The target is a SLAP domain-containing protein from Bacillaceae.

Target sequence: MTLLFEEKWDRTIAPRDRQMFQTIYEQNPIEKGRLKFVPVRAAFNHQGCVLASVCILNGTEDWLLQDRLLYYKEKDDVVAKERFTHDLIIPSMTAVPWTFIYHPNSFIQPPSLHNWDISL

Starting nanobody, numbered sequentially along the chain: QVQLVESGGGLVQAGGSLRLSCVVSGSISSDYAMGWYRQAPGKQRELVAAITSDGTTNYVDSVKGRFTISKDNAKKTVYLQMNSLKPEDTADYFCNLKSENNPFFDVWGQGTQVTVSS

Backbone model:
Amino acid sequence: MTLLFEEKWDRTIAPRDRQMFQTIYEQNPIEKGRLKFVPVRAAFNHQGCVLASVCILNGTEDWLLQDRLLYYKEKDDVVAKERFTHDLIIPSMTAVPWTFIYHPNSFIQPPSLHNWDISL
Amino acid sequence: QVQLVESGGGLVQAGGSLRLSCVVSGSISSDYAMGWYRQAPGKQRELVAAITSDGTTNYVDSVKGRFTISKDNAKKTVYLQMNSLKPEDTADYFCNLKSENNPFFDVWGQGTQVTVSS
Repeated sequence: MTLLFEEKWDRTIAPRDRQMFQTIYEQNPIEKGRLKFVPVRAAFNHQGCVLASVCILNGTEDWLLQDRLLYYKEKDDVVAKERFTHDLIIPSMTAVPWTFIYHPNSFIQPPSLHNWDISL
Repeated sequence: QVQLVESGGGLVQAGGSLRLSCVVSGSISSDYAMGWYRQAPGKQRELVAAITSDGTTNYVDSVKGRFTISKDNAKKTVYLQMNSLKPEDTADYFCNLKSENNPFFDVWGQGTQVTVSS
């Protein structure tokens, strides 16, 4: 099992934040056969998009972030959904930090940024 | 590693002008806000000026009309033109680059000293 920083994250993330993800990785064991999105931080940008930062825990086969519909939920309500394609392959039994961007035109209801998660 | 390198600081008399430059090394997207912060001895770091990826600018009240932030995307450089300098502008000036799309992408320069003598 490993924690992997994608190339841009690796070049840019501050040491304090790197340590925070290391702690999250240590506290959240990767479960064989399961893909899980651990919520870390949600915020709005100046355009009103939701920036949902997670640690992706891949206990499945190598997982390609291509044409994936992902739901942003709050208290089990779907608040937004968007289809993502990025240059990211997550190896089996690997954790990867990532930020998903949900644009306002994808909002089904106004985001509160509380009690949120991301799921397939 | 994305790095920010400031230049253009120095000693200048009150009423004078300086132009600070901040060059971004490394690969960045066009979705970054860039800004200048300053910190005088014993004080907290404060925003001076910021420019968003779409070119919108923001200034602290004490510098409005005297300072101008601008950028050159081709040179990956942000500038702070400082006119009508006052002794209270004396500080270390730090360049900052913040991703508009990833809160974990927040990069700082090492700073450049500006000293305004009376």

All structures and binding effects here are computed predictions, with no experimental measurement behind them.

The first candidate is F104Y+F105L, in CDR3. Binder F104 rests against target W9, D17, M20, F21, R41 and S53, and F105 against K8, W9 and T12. The pair is predicted to impair binding. Y104 hydrogen-bonds to S53 but leaves W9, L105 makes no lasting contact, and the binder shifts to engage target H46. Lost packing on W9 may contribute, though neither replacement is isolated.

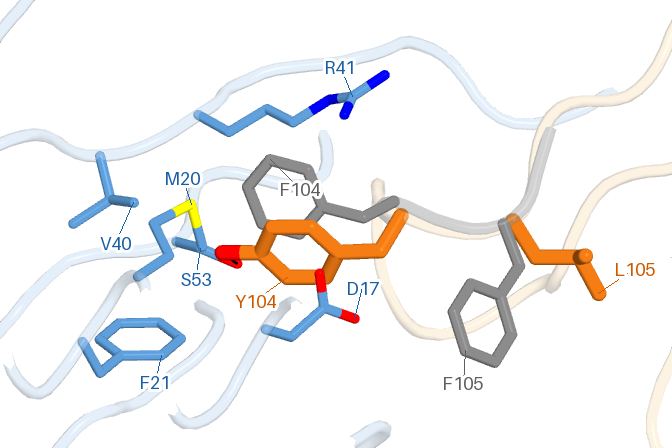
F104Y+F105L near target F21, R41 and S53, with the old binder laid onto the new pose; old side chains are gray, new ones orange and target residues blue. These views use one predicted model apiece and draw its polar contacts as dashes; the discussion ignores those that don't recur across predictions.

N101Y+N102V replaces two CDR3 asparagines. N101 hydrogen-bonds to target N45 and touches I101, while N102 hydrogen-bonds to T99 and touches W9. Once both are replaced, the binder is expected to grip far more loosely than the incumbent. No reliable pose emerges, so the loss of the amides is only a possible cause.

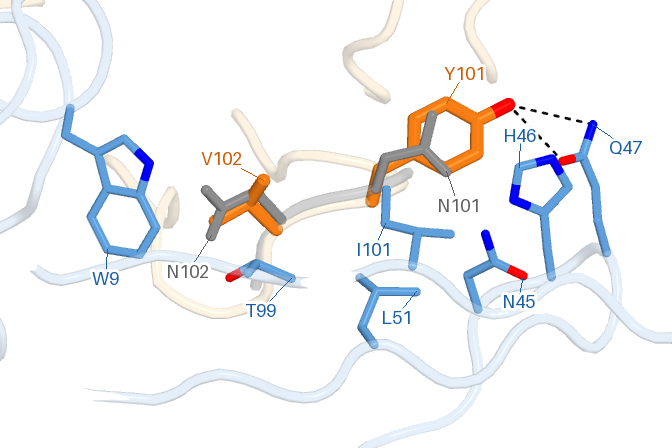
N101Y+N102V with target W9, N45, T99 and I101.

D54G alters a CDR2 residue with no stable target contact. Predicted binding resembles the incumbent's, and the replacement is not kept. G54 also stays clear of the target. Hydrogen bonds from binder Q1 to the target R11 backbone and from N101 to N45 disappear, suggesting that they contribute little.

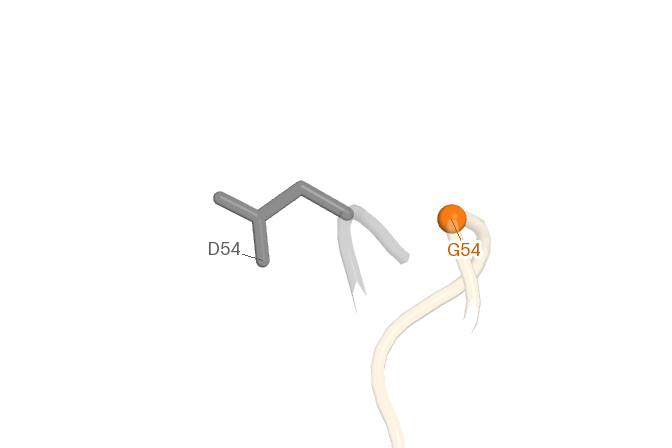
D54G, with no target residue close enough to draw.

N102F+F105I changes the binder residues that flank target W9, one also bonded to T99 and the other touching K8 and T12. The models rate it detrimental to binding relative to the incumbent. F102 lies against W9, T12 and I13, I105 retains only T12, and the pose shifts. The new hydrophobic contacts apparently fail to offset those given up.

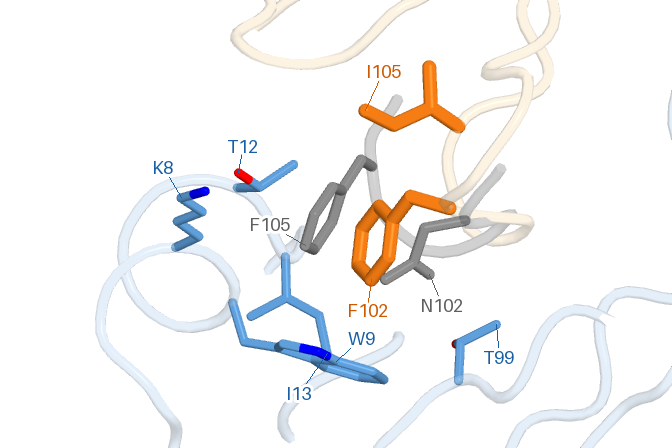
N102F+F105I with target K8, W9, T12, I13 and T99.

N101M+F104W replaces the amide bonded to target N45 and the ring lodged among W9, M20 and F21. After these replacements, the binder is predicted to bind much more loosely. It cannot be placed with confidence. The larger indole may overfill the site, but M101 could also be responsible.

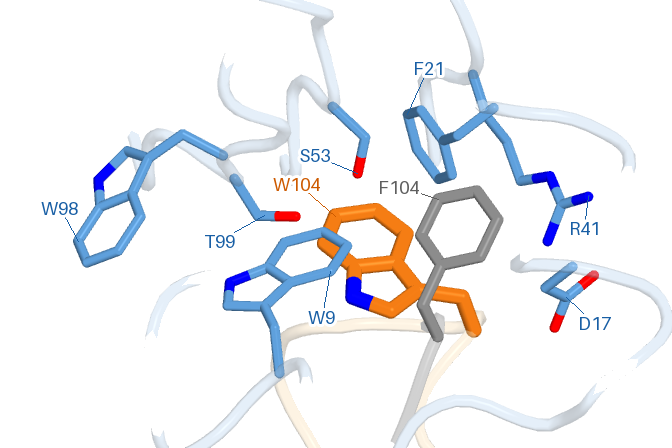
F104W near target W9, F21 and R41, with the variant laid onto the earlier pose.

N102L alone changes the binder's contact with target W9 and T99. With it, the modelled binder may well bind less avidly. L102 keeps W9 but loses the T99 hydrogen bond, and the pose moves toward H46. Since leucine is close to asparagine in size, polarity seems to matter here.

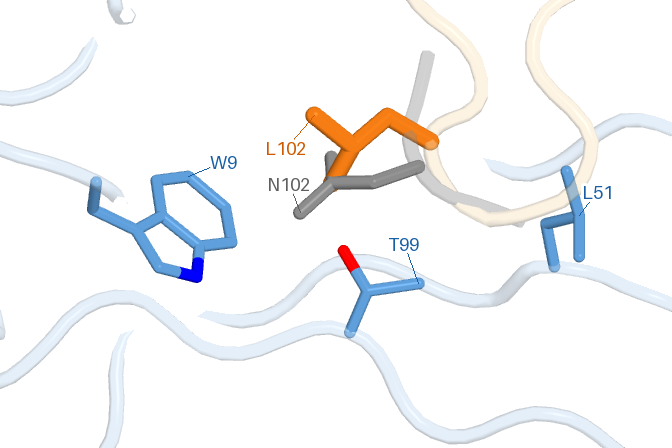
N102L with target W9, L51 and T99.

V107S alters a CDR3 residue that only grazes target T12. It probably makes no difference to predicted binding and is not retained. S107 has no persistent contact, as befits a position at the margin of the interface.

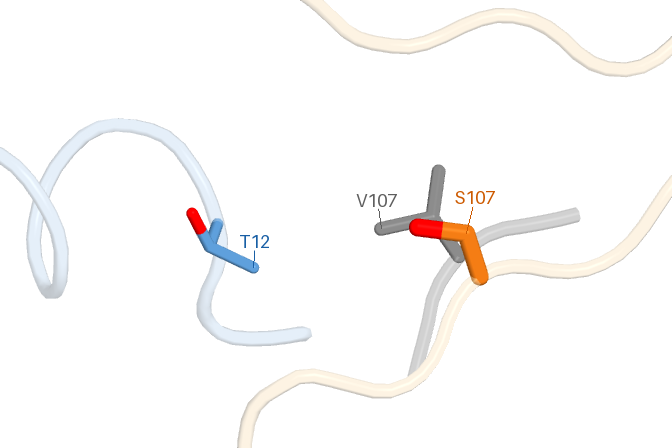
V107S with target T12.

S27D+P103F combines a CDR1 residue that brushes target R11 with a CDR3 proline lying on R41 and L51. Once both are changed, the binder is expected to grip about as tightly as the incumbent, which stays. D27 still only brushes R11, forming no salt bridge. F103 leaves R41 and spreads over A43, F44, N45 and L51, possibly an even trade.

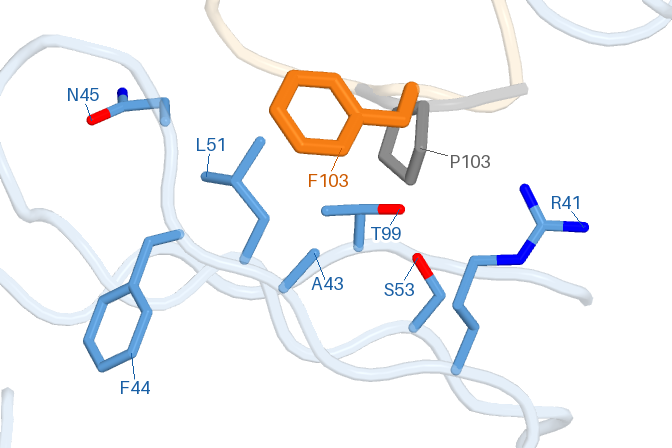
P103F with target R41, A43, F44, N45 and L51.

N102M returns to the asparagine between target W9 and T99. Computed binding trails the incumbent's by a wide margin, and no dependable pose is found. Like leucine, methionine cannot reproduce the amide's hydrogen bonding, although this does not explain why it fares so much worse.

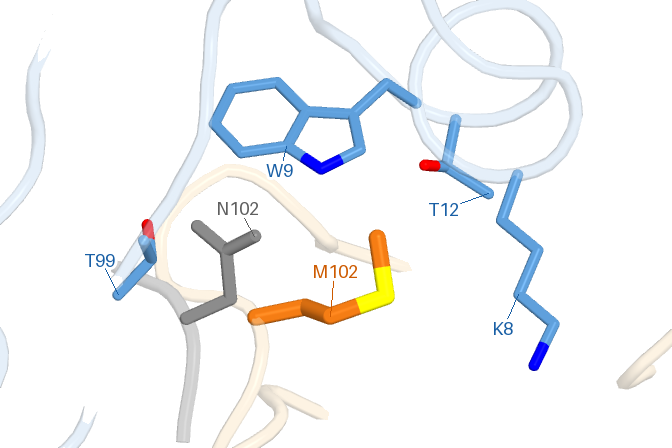
N102M with target K8, W9, T12 and T99.

N102S+F104E replaces both the binder's link to target T99 and its ring against W9, M20 and F21. The prediction is strongly detrimental to binding, with no trustworthy pose. Serine may be too short to reach T99, and glutamate would put a charge beside hydrophobic residues and D17; their effects cannot be separated.

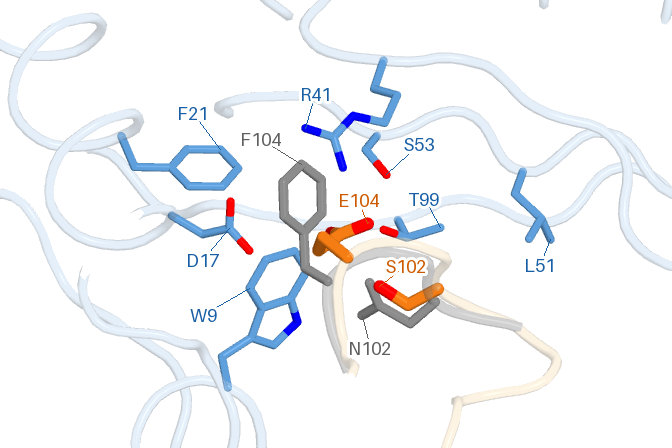
N102S+F104E near target W9, D17, F21 and T99, with the variant laid onto the earlier pose.

M34V+F105L pairs a CDR1 residue that makes no steady contact with the ring on target K8, W9 and T12. After this change, the binder is predicted to bind tighter, and it becomes the incumbent. L105 lets go of the target, V34 grazes H46, and the pose shifts away from R11. The binder's G35 backbone and framework Y37 now hydrogen-bond to H46. F104Y+F105L gained these same bonds, so they cannot alone explain the result; keeping F104, adding V34, or both may make the difference.

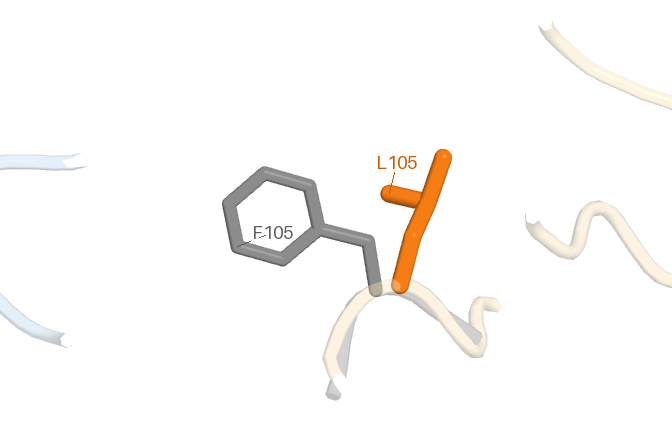
F105L, with the old binder laid onto the new pose and no target residue close enough to draw.

D54G+N101R changes a binder aspartate that remains out of contact and an asparagine that now only skims target L51, T99 and I101. With both replacements, the modelled binder may well bind more avidly, and they are carried forward. G54 touches nothing and R101 skims the same residues, so the contacts do not explain the gain. The earlier neutrality of D54G hints at R101, but that was in a different pose.

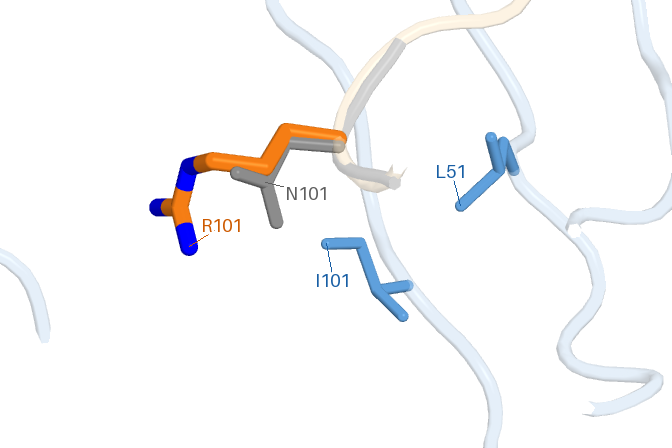
N101R with target L51 and I101.

A50E+F104Y alters a CDR2 alanine now resting on target H46 and the phenylalanine whose site now includes V40. The pair is predicted to impair binding severely, and no confident placement results. Glutamate may crowd H46, or the tyrosine hydroxyl may suit its site poorly, as both candidates carrying Y104 fall behind.

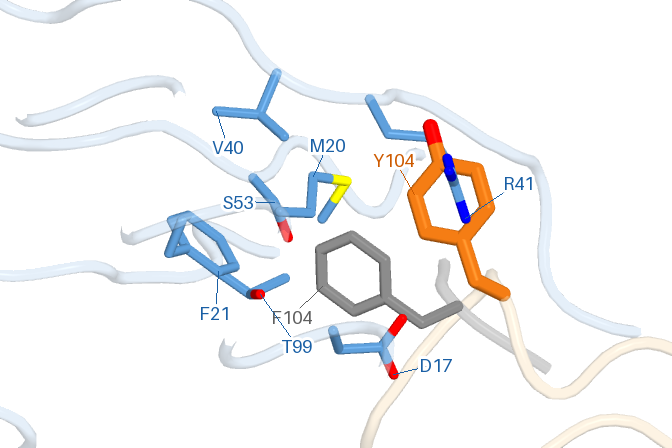
F104Y near target M20, F21, V40 and R41, with the variant laid onto the earlier pose.

P103F is next made alone, where the binder proline now lies against target R41, A42, A43, L51 and S53. Once it is made, the binder is expected to grip far more loosely than the incumbent. The pose becomes uncertain. The ring was tolerated alongside S27D in the starting pose, so the proline's closer fit after the shift plausibly leaves no room for it.

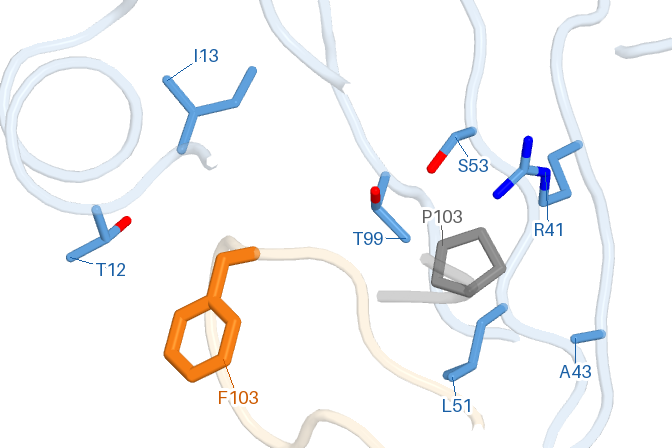
P103F near target R41, A43, L51 and S53, with the variant laid onto the earlier pose.

R101E reverses the charge of the binder residue skimming target L51, T99 and I101. Predicted binding falls short of the incumbent's. E101 forms a salt bridge with K8 and leans on I101, while binder P103 loses contact with A42. The ion pair may not repay the cost of desolvation or a small disturbance of the loop.

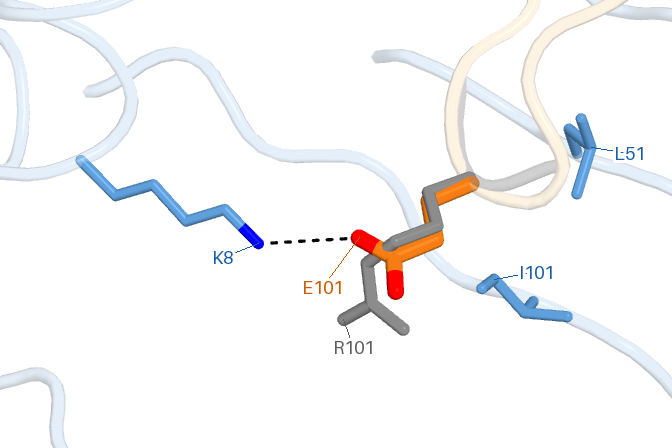
R101E with target K8, L51 and I101.

A33E+V34M changes CDR1, where the A33 backbone hydrogen-bonds to target H46 and V34 lightly touches it. Relative to the incumbent, it is computed to be highly detrimental to binding. E33 bonds to H46 and Q47, and M34 still barely reaches H46. Binder G35 and Y37 lose their bonds to H46, and N96 switches its bond from backbone to side chain. A confined charge or the return of methionine could be responsible.

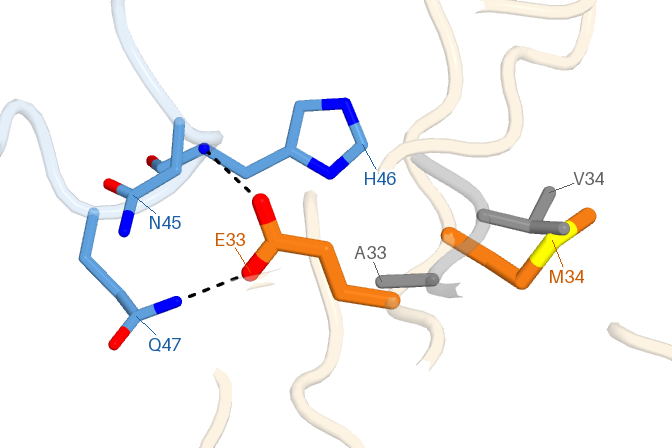
A33E+V34M with target N45, H46 and Q47.

A33S alters only the alanine whose backbone bonds to target H46. After this replacement, the binder is predicted to bind tighter, and it becomes the incumbent. S33 both hydrogen-bonds to H46 and rests against it, and binder N58 gains a bond to the H46 backbone. G35, Y37 and N96 change as they did with A33E+V34M, so that rearrangement is unlikely to explain the earlier decline by itself. A small, neutral hydroxyl seems to suit the histidine.

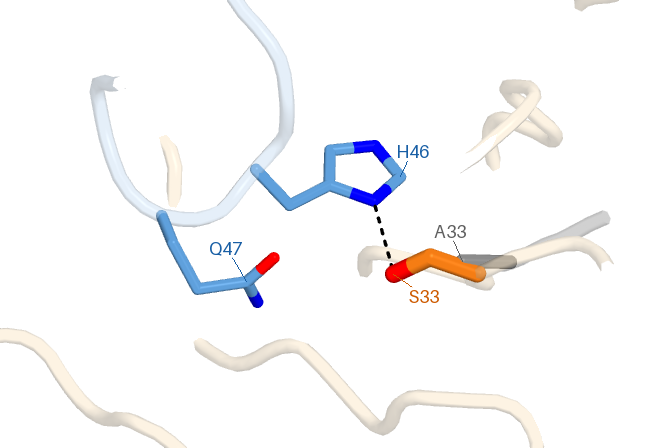
A33S with target H46 and Q47.

The best design carries A33S+M34V+D54G+N101R+F105L. It has a confidently modelled interface and is predicted to bind far better than the starting nanobody.

Final sequence: QVQLVESGGGLVQAGGSLRLSCVVSGSISSDYSVGWYRQAPGKQRELVAAITSGGTTNYVDSVKGRFTISKDNAKKTVYLQMNSLKPEDTADYFCNLKSERNPFLDVWGQGTQVTVSS

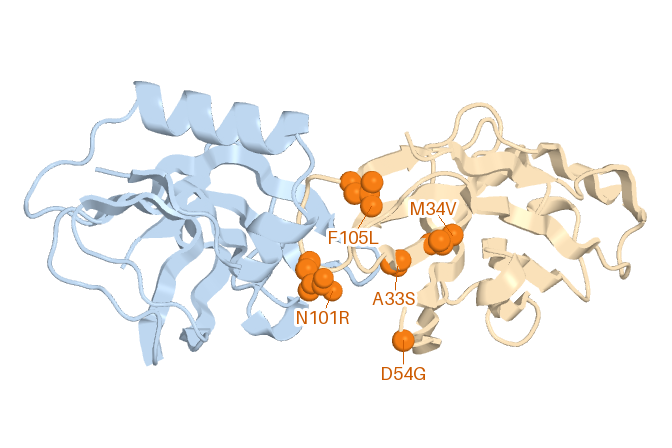
The final complex, with the target pale blue, the binder pale orange and side chains that differ from the start as orange spheres.

The predictions favor a binder that holds two parts of this target. At the first, binder F104 fills the site formed by target W9, D17, M20, F21, R41 and S53, while compact P103 lies against the strand at R41 to A43. Asparagine is preferred at binder position 102, beside T99, and arginine over glutamate at 101. At the second, target H46 is surrounded by the neutral hydrogen-bonding side chains of binder S33, N58 and N96, with packing from Y37, L47, A50 and K98. The binder's E100 backbone bonds to neighboring N45.

The predictions disfavor hydrophobic replacements at binder position 102 and, in the final pose, a bulky ring at 103. Tyrosine, tryptophan or glutamate at 104 and glutamate at 33 or 50 also warrant caution, although each was tried only in combination. Contact with target R11 and the binder's aromatic ring at 105 appear dispensable once H46 is engaged.